# Substitutions in a nanobody against a cyanobacterial response regulator

A tyrosine on a helix near the target's C-terminus marks this site, offering a broad ring for packing and a hydroxyl for hydrogen bonds. The target is a response regulator from Cyanophyceae, or possibly one domain of it, and the binder is a nanobody. All structures and changes in binding described here are predictions, not measurements.

Target sequence: MSFSAAFPLQTSQVSSIRILLVEDDPTSRLLLHDYLSHLGYVVCSILSGDNFFPTLNQFCPHLVLLDLKLPKVDGYTLLRDLRQNSAWQHIPVVVVSAYAFKADQQRAFDLGASHYLVKPIDLNVLHQVIAEHLFYTLV

Starting nanobody: EVQLVESGGGVVQPGGSLRLSCVASRITISDLPMAWYRQTPGNQRDWLATIKDEARIKYADSVKGRFTVSRDNAKNTVYLQMNSLRPEDTALYYCRDFRNNYWGQGTLVTVSS

Numbering is sequential along each chain, with no antibody scheme. The target's tyrosine, Tyr136, meets binder Pro33 in CDR1, Thr50 in CDR2 and Phe98 in CDR3. CDR3 also reaches target His133 and the loop from Gly112 to Ser114, while the framework covers a neighboring helix and strand. Each trial modifies the parent sequence, meaning the best design so far, and is compared with it.

Trial 1. The binder takes Lys52 to Asn, Lys58 to Arg, Arg96 to Tyr and Phe98 to Trp. The two CDR2 lysines only graze the target, whereas Arg96 hydrogen-bonds to target His133 and the Ser114 backbone, and Phe98 rests on target His133 and Tyr136. The variant scores below the parent sequence, with no reliable binding geometry. Loss of the arginine's hydrogen bonds may contribute, but no substitution is isolated.

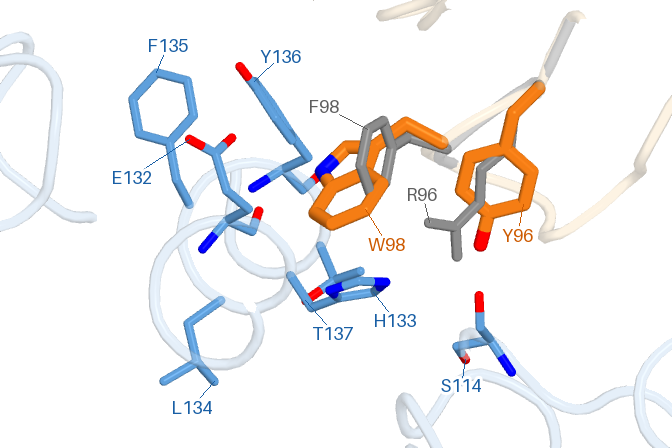
Phe98 to Trp and Arg96 to Tyr are overlaid on the parent's pose near target Ser114, His133 and Tyr136, with old side chains gray, new ones orange and target residues blue. Each close-up shows one of several predicted models, with close polar atoms joined by dashes; the discussion ignores those that don't recur across predictions.

Trial 2. Lys52 to Ile replaces a flexible, charged side chain that brushes target Phe135 and Val139 with a branched hydrocarbon. The calculation disfavors it. The binder cannot be placed with confidence, so contacts offer no explanation.

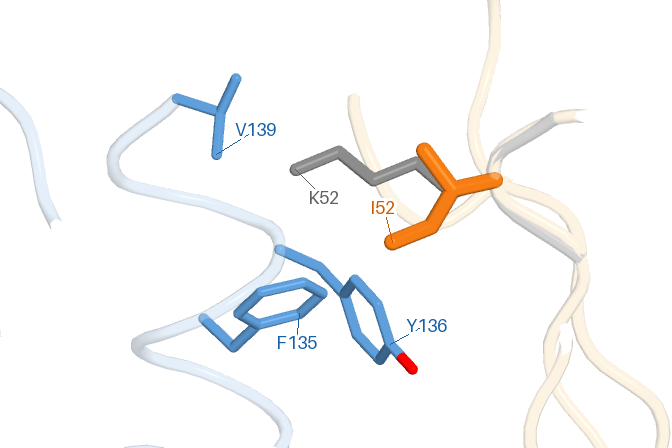
Lys52 to Ile is overlaid on the parent's pose beside target Phe135, Tyr136 and Val139.

Trial 3. Pro33 to Ile changes the CDR1 residue lying against target Tyr136. The result is a predicted loss. No dependable pose emerges, though one possibility is that isoleucine needs more room than the compact proline ring.

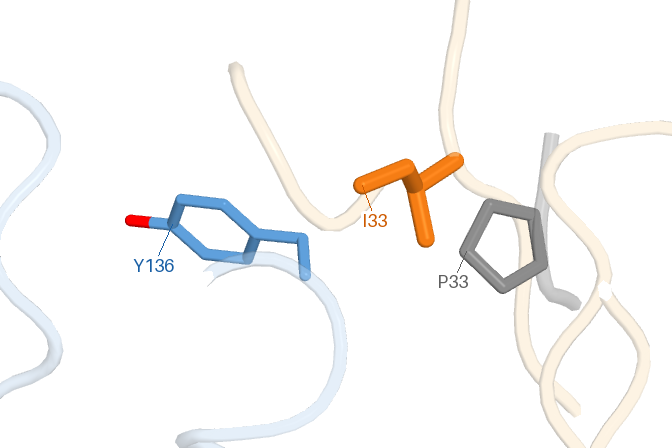
Pro33 to Ile is shown beside target Tyr136.

Trial 4. Thr50 to Trp comes with Lys52 to Gln, Lys58 to Arg and Asn101 to Asp. Thr50 touches target Tyr136, the lysines are peripheral, and Asn101 in CDR3 hydrogen-bonds to the target backbone at Gly112 and Ala113. The set is computed to be unfavorable, and its placement is uncertain. Tryptophan may crowd the helix, and aspartate cannot donate hydrogen bonds as asparagine does.

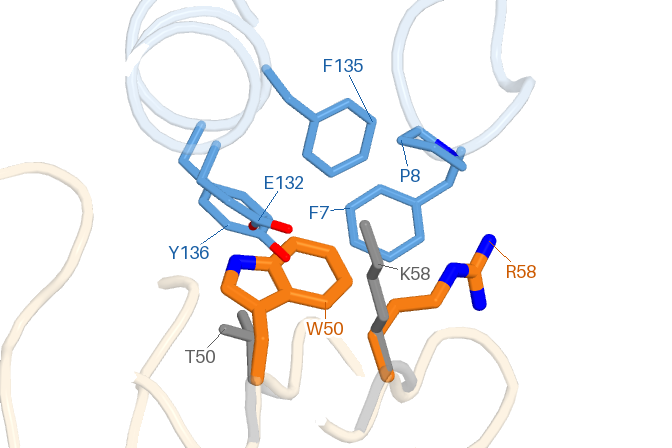
Lys58 to Arg and Thr50 to Trp are overlaid on the parent's pose near target Phe7, Phe135 and Tyr136.

Trial 5. Thr50 to Ser removes a methyl group from a residue packed against target Tyr136. The variant scores about level with the parent sequence, which is retained. Serine keeps the packing and adds a hydrogen bond to the tyrosine. The methyl seems dispensable, and the new bond may merely replace one to water.

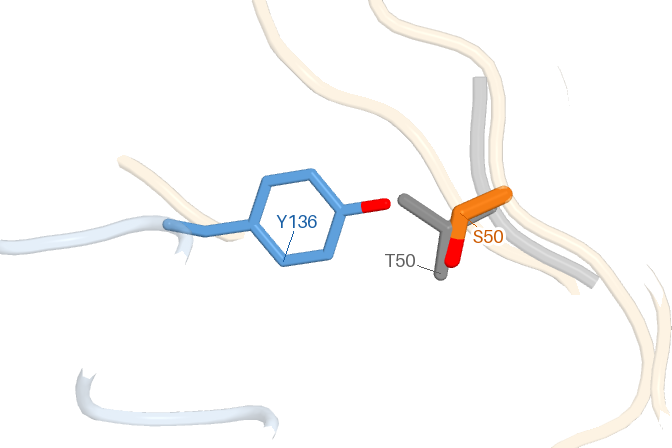
Thr50 to Ser is shown beside target Tyr136.

Trial 6. Lys52 to Thr puts a short polar residue where lysine skims target Phe135 and Val139. It is predicted to destabilize the complex and yields no trustworthy pose. Threonine and isoleucine are both uncharged and branched next to the backbone, so lysine's charge, reach or flexibility may matter.

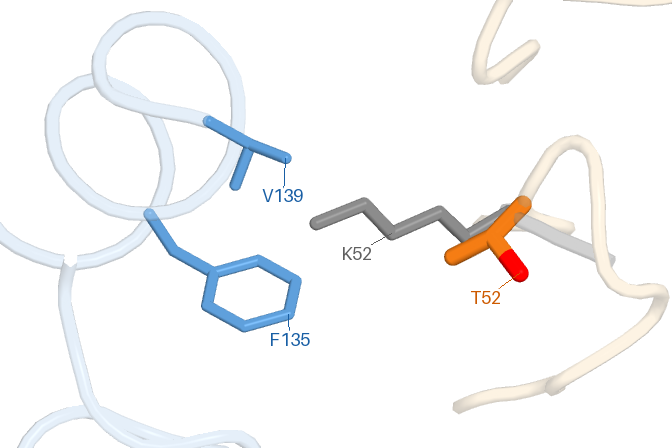
Lys52 to Thr is overlaid on the parent's pose near target Phe135 and Val139.

Trial 7. This trial combines Pro33 to Phe, Thr50 to Met, Arg96 to His and Phe98 to Leu. It alters the residues surrounding target Tyr136 and the arginine bridging target Ser114 and His133. The combination is disfavored by the calculation. Without a clear pose, crowding at the tyrosine and a broken bridge are only possibilities.

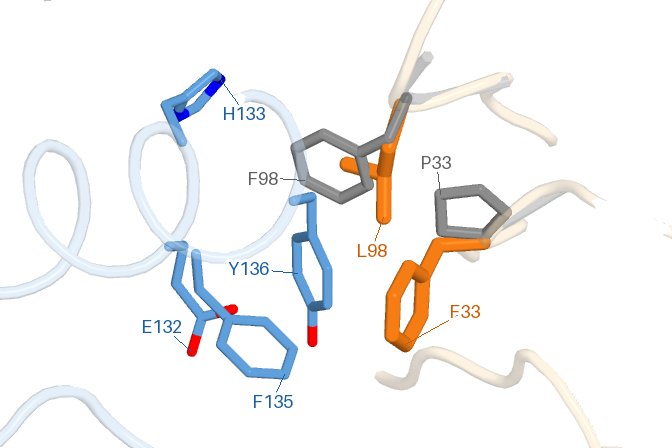
Phe98 to Leu and Pro33 to Phe are overlaid on the parent's pose near target His133 and Tyr136.

Trial 8. Phe98 to Asn swaps the ring resting on target His133 and Tyr136 for a small amide. Predicted binding is essentially unchanged, and the parent sequence stays. The binder shifts, with Asn98 touching target Thr137 and hydrogen-bonding to its backbone. Contacts form elsewhere with target His90, Ser114 and Tyr136, while some framework contacts with target Gln105 and His115 disappear, so gains and losses may cancel.

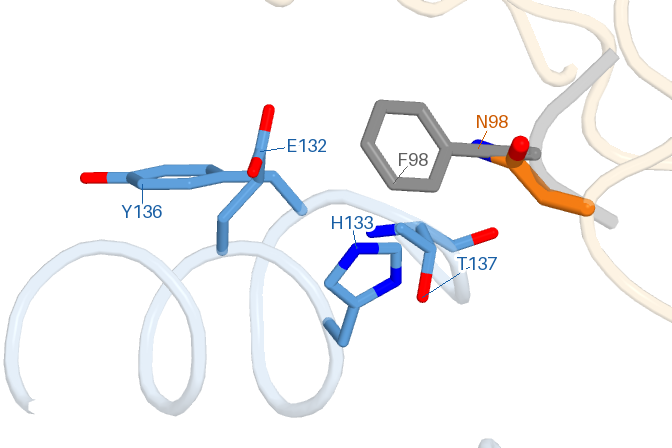
Phe98 to Asn is shown with target His133, Tyr136 and Thr137.

Trial 9. Thr50 to Leu enlarges the CDR2 side chain against target Tyr136 and removes its hydroxyl. It scores below the parent sequence, and the modelled geometry is unreliable. Since serine is tolerated, this position may be short of space.

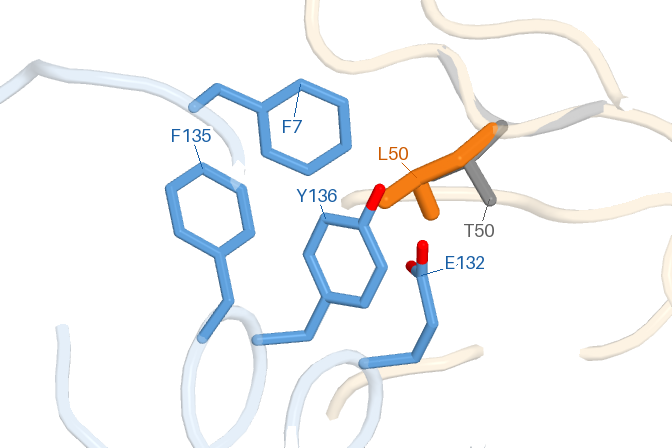
Thr50 to Leu is overlaid on the parent's pose near target Phe7, Glu132 and Tyr136.

Trial 10. Pro33 to Leu replaces the ring touching target Tyr136 with a longer hydrocarbon. This is computed to be unfavorable, with no well-defined pose. Together with isoleucine, it suggests that extra hydrophobic bulk suits this position poorly.

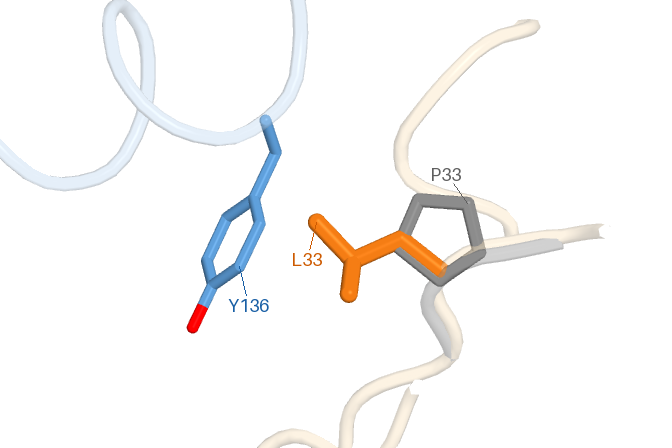
Pro33 to Leu is overlaid on the parent's pose beside target Tyr136.

Trial 11. The substitutions are Pro33 to Ile, Lys52 to Met, Lys58 to Tyr and Asn101 to Met. Pro33 meets target Tyr136, Asn101 holds the target's loop backbone, and the lysines lightly touch target Phe7, Pro8, Phe135 and Val139. A predicted loss follows, without a credible pose. Ile33 is already disfavored alone, so little can be inferred about the others.

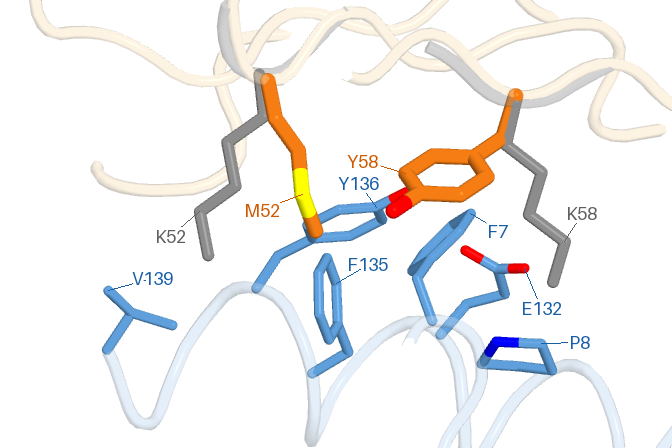
Lys58 to Tyr and Lys52 to Met are overlaid on the parent's pose near target Phe7, Pro8, Phe135 and Val139.

Trial 12. Arg96 to Lys keeps the positive charge on the CDR3 residue that hydrogen-bonds to target His133 and the Ser114 backbone. The variant scores far above the parent sequence and replaces it. Lysine preserves both bonds and packs against Ser114 instead of His133. Nearby, the backbone of binder Arg99 bonds to target His90, and binder Asn101 trades its bond to target Gly112 for bonding and packing with Ser114. The slimmer side chain probably lets CDR3 settle more closely against the target's loops.

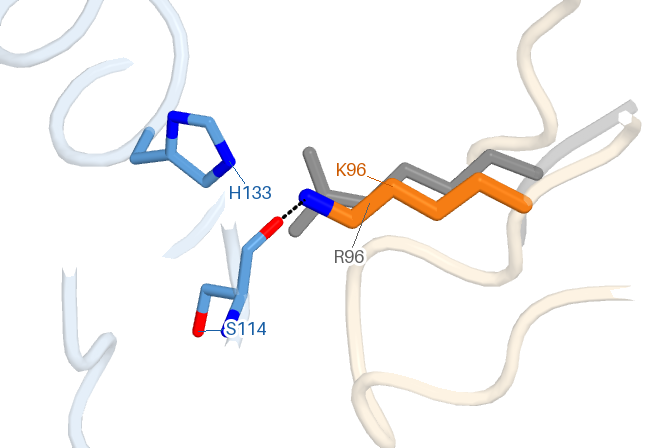
Arg96 to Lys is shown with target Ser114 and His133.

Trial 13. Asn101 to His changes a residue that now touches and hydrogen-bonds to target Ser114. The calculation favors it, and it joins Lys96 in the parent sequence. Histidine keeps those interactions, packs against target Arg83, His90 and Pro92, and bonds to the His90 backbone. Its flat, polar ring appears to cover more surface while still satisfying hydrogen-bond partners.

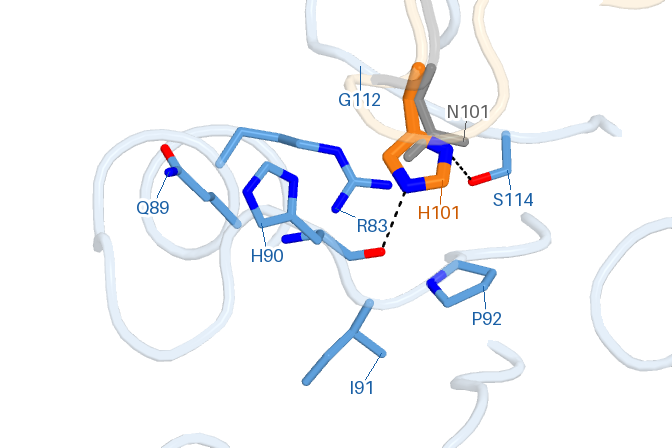
Asn101 to His is shown among target Arg83, His90, Pro92 and Ser114.

Trial 14. Pro33 to Ala accompanies Lys58 to Arg, Lys96 to Met and Arg99 to Gly. In this parent, Pro33 grazes target Thr137, Lys58 lies on target Tyr136, Lys96 bridges target Ser114 and His133, and Arg99 bonds and packs with target His90. The predicted loss is large, and no pose is reliable. Methionine lacks lysine's amine and glycine removes a whole side chain, so the CDR3 changes are plausible causes, though neither is tested alone.

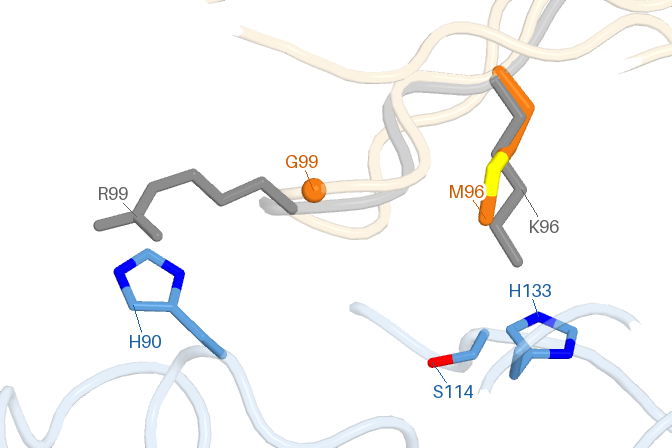
Arg99 to Gly and Lys96 to Met are overlaid on the parent's pose near target His90, Ser114 and His133.

Trial 15. The binder takes Pro33 to Ser, Thr50 to Ala, Arg56 to Gln and Phe98 to Tyr. Pro33 and Thr50 only brush the target helix, Arg56 in CDR2 touches target Val139, and Phe98 rests on target Glu132, His133 and Thr137. The set is predicted to stabilize the complex, and all four are carried forward. Ser33, Ala50 and Tyr98 pack against target Tyr136, the Tyr98 hydroxyl can account for a new hydrogen bond to target Glu132, and Gln56 just reaches target Phe135. Smaller residues may let the helix approach more closely, but contacts also change elsewhere and the credit cannot be divided.

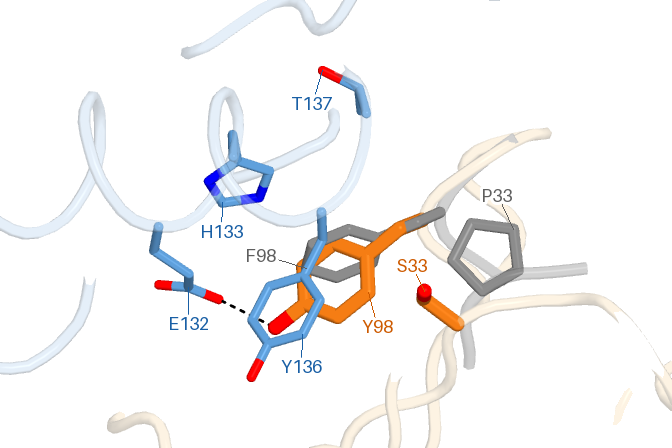
Phe98 to Tyr and Pro33 to Ser are shown with target Glu132, His133, Tyr136 and Thr137.

Trial 16. Ala50 to Ser is combined with Lys52 to Gln, Tyr98 to Phe and Arg99 to Thr. Ala50, Lys52 and Tyr98 all touch target Tyr136, Tyr98 also bonds to target Glu132, and Arg99 lies against target His90. The variant scores far below the parent sequence and cannot be placed reliably. Ser50 is tolerated in an earlier background, so losing the lysine, the tyrosine hydroxyl or the arginine seems a likelier cause.

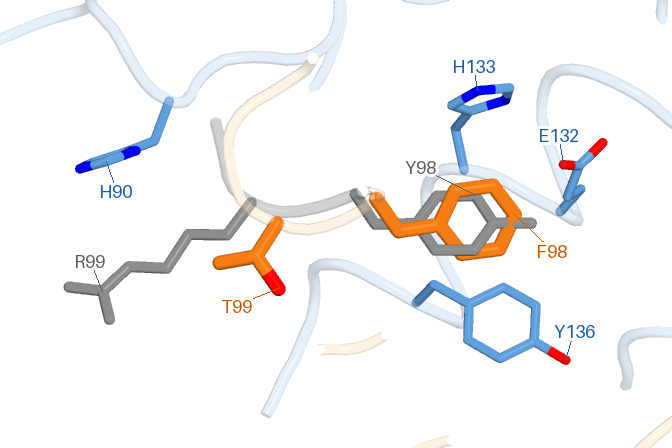
Tyr98 to Phe and Arg99 to Thr are overlaid on the parent's pose near target His90, Glu132 and Tyr136.

The best design overall comes from trial 15 and carries Pro33 to Ser, Thr50 to Ala, Arg56 to Gln, Arg96 to Lys, Phe98 to Tyr and Asn101 to His. It scores far above the starting nanobody, and its interface is predicted with confidence.

Final sequence: EVQLVESGGGVVQPGGSLRLSCVASRITISDLSMAWYRQTPGNQRDWLAAIKDEAQIKYADSVKGRFTVSRDNAKNTVYLQMNSLRPEDTALYYCKDYRNHYWGQGTLVTVSS

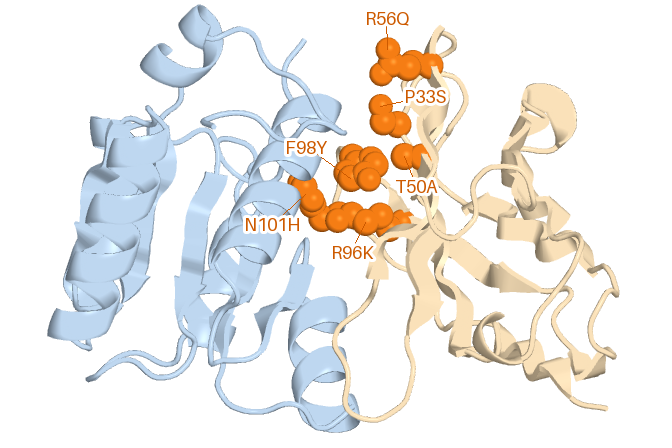
The final complex is shown with the target pale blue, the binder pale orange and the side chains that differ from the start as orange spheres.

The predictions favor a CDR3 that fits the target's loops through polar side chains. The clearest evidence is for lysine at binder position 96, bridging target Ser114 and His133, and histidine at 101, against target Arg83, His90, Pro92 and Ser114. Binder Tyr98, bonded to target Glu132, and Arg99, beside target His90, have support only from combined substitutions. The unchanged framework supplies further contacts, including binder Arg45 and Trp103 on target Phe109.

Around target Tyr136, the predictions favor compact residues at binder positions 33 and 50, with lysine retained at 52. They disfavor larger hydrophobic side chains at 33 and 50, and isoleucine or threonine at 52, even though the neighboring target surface looks hydrophobic.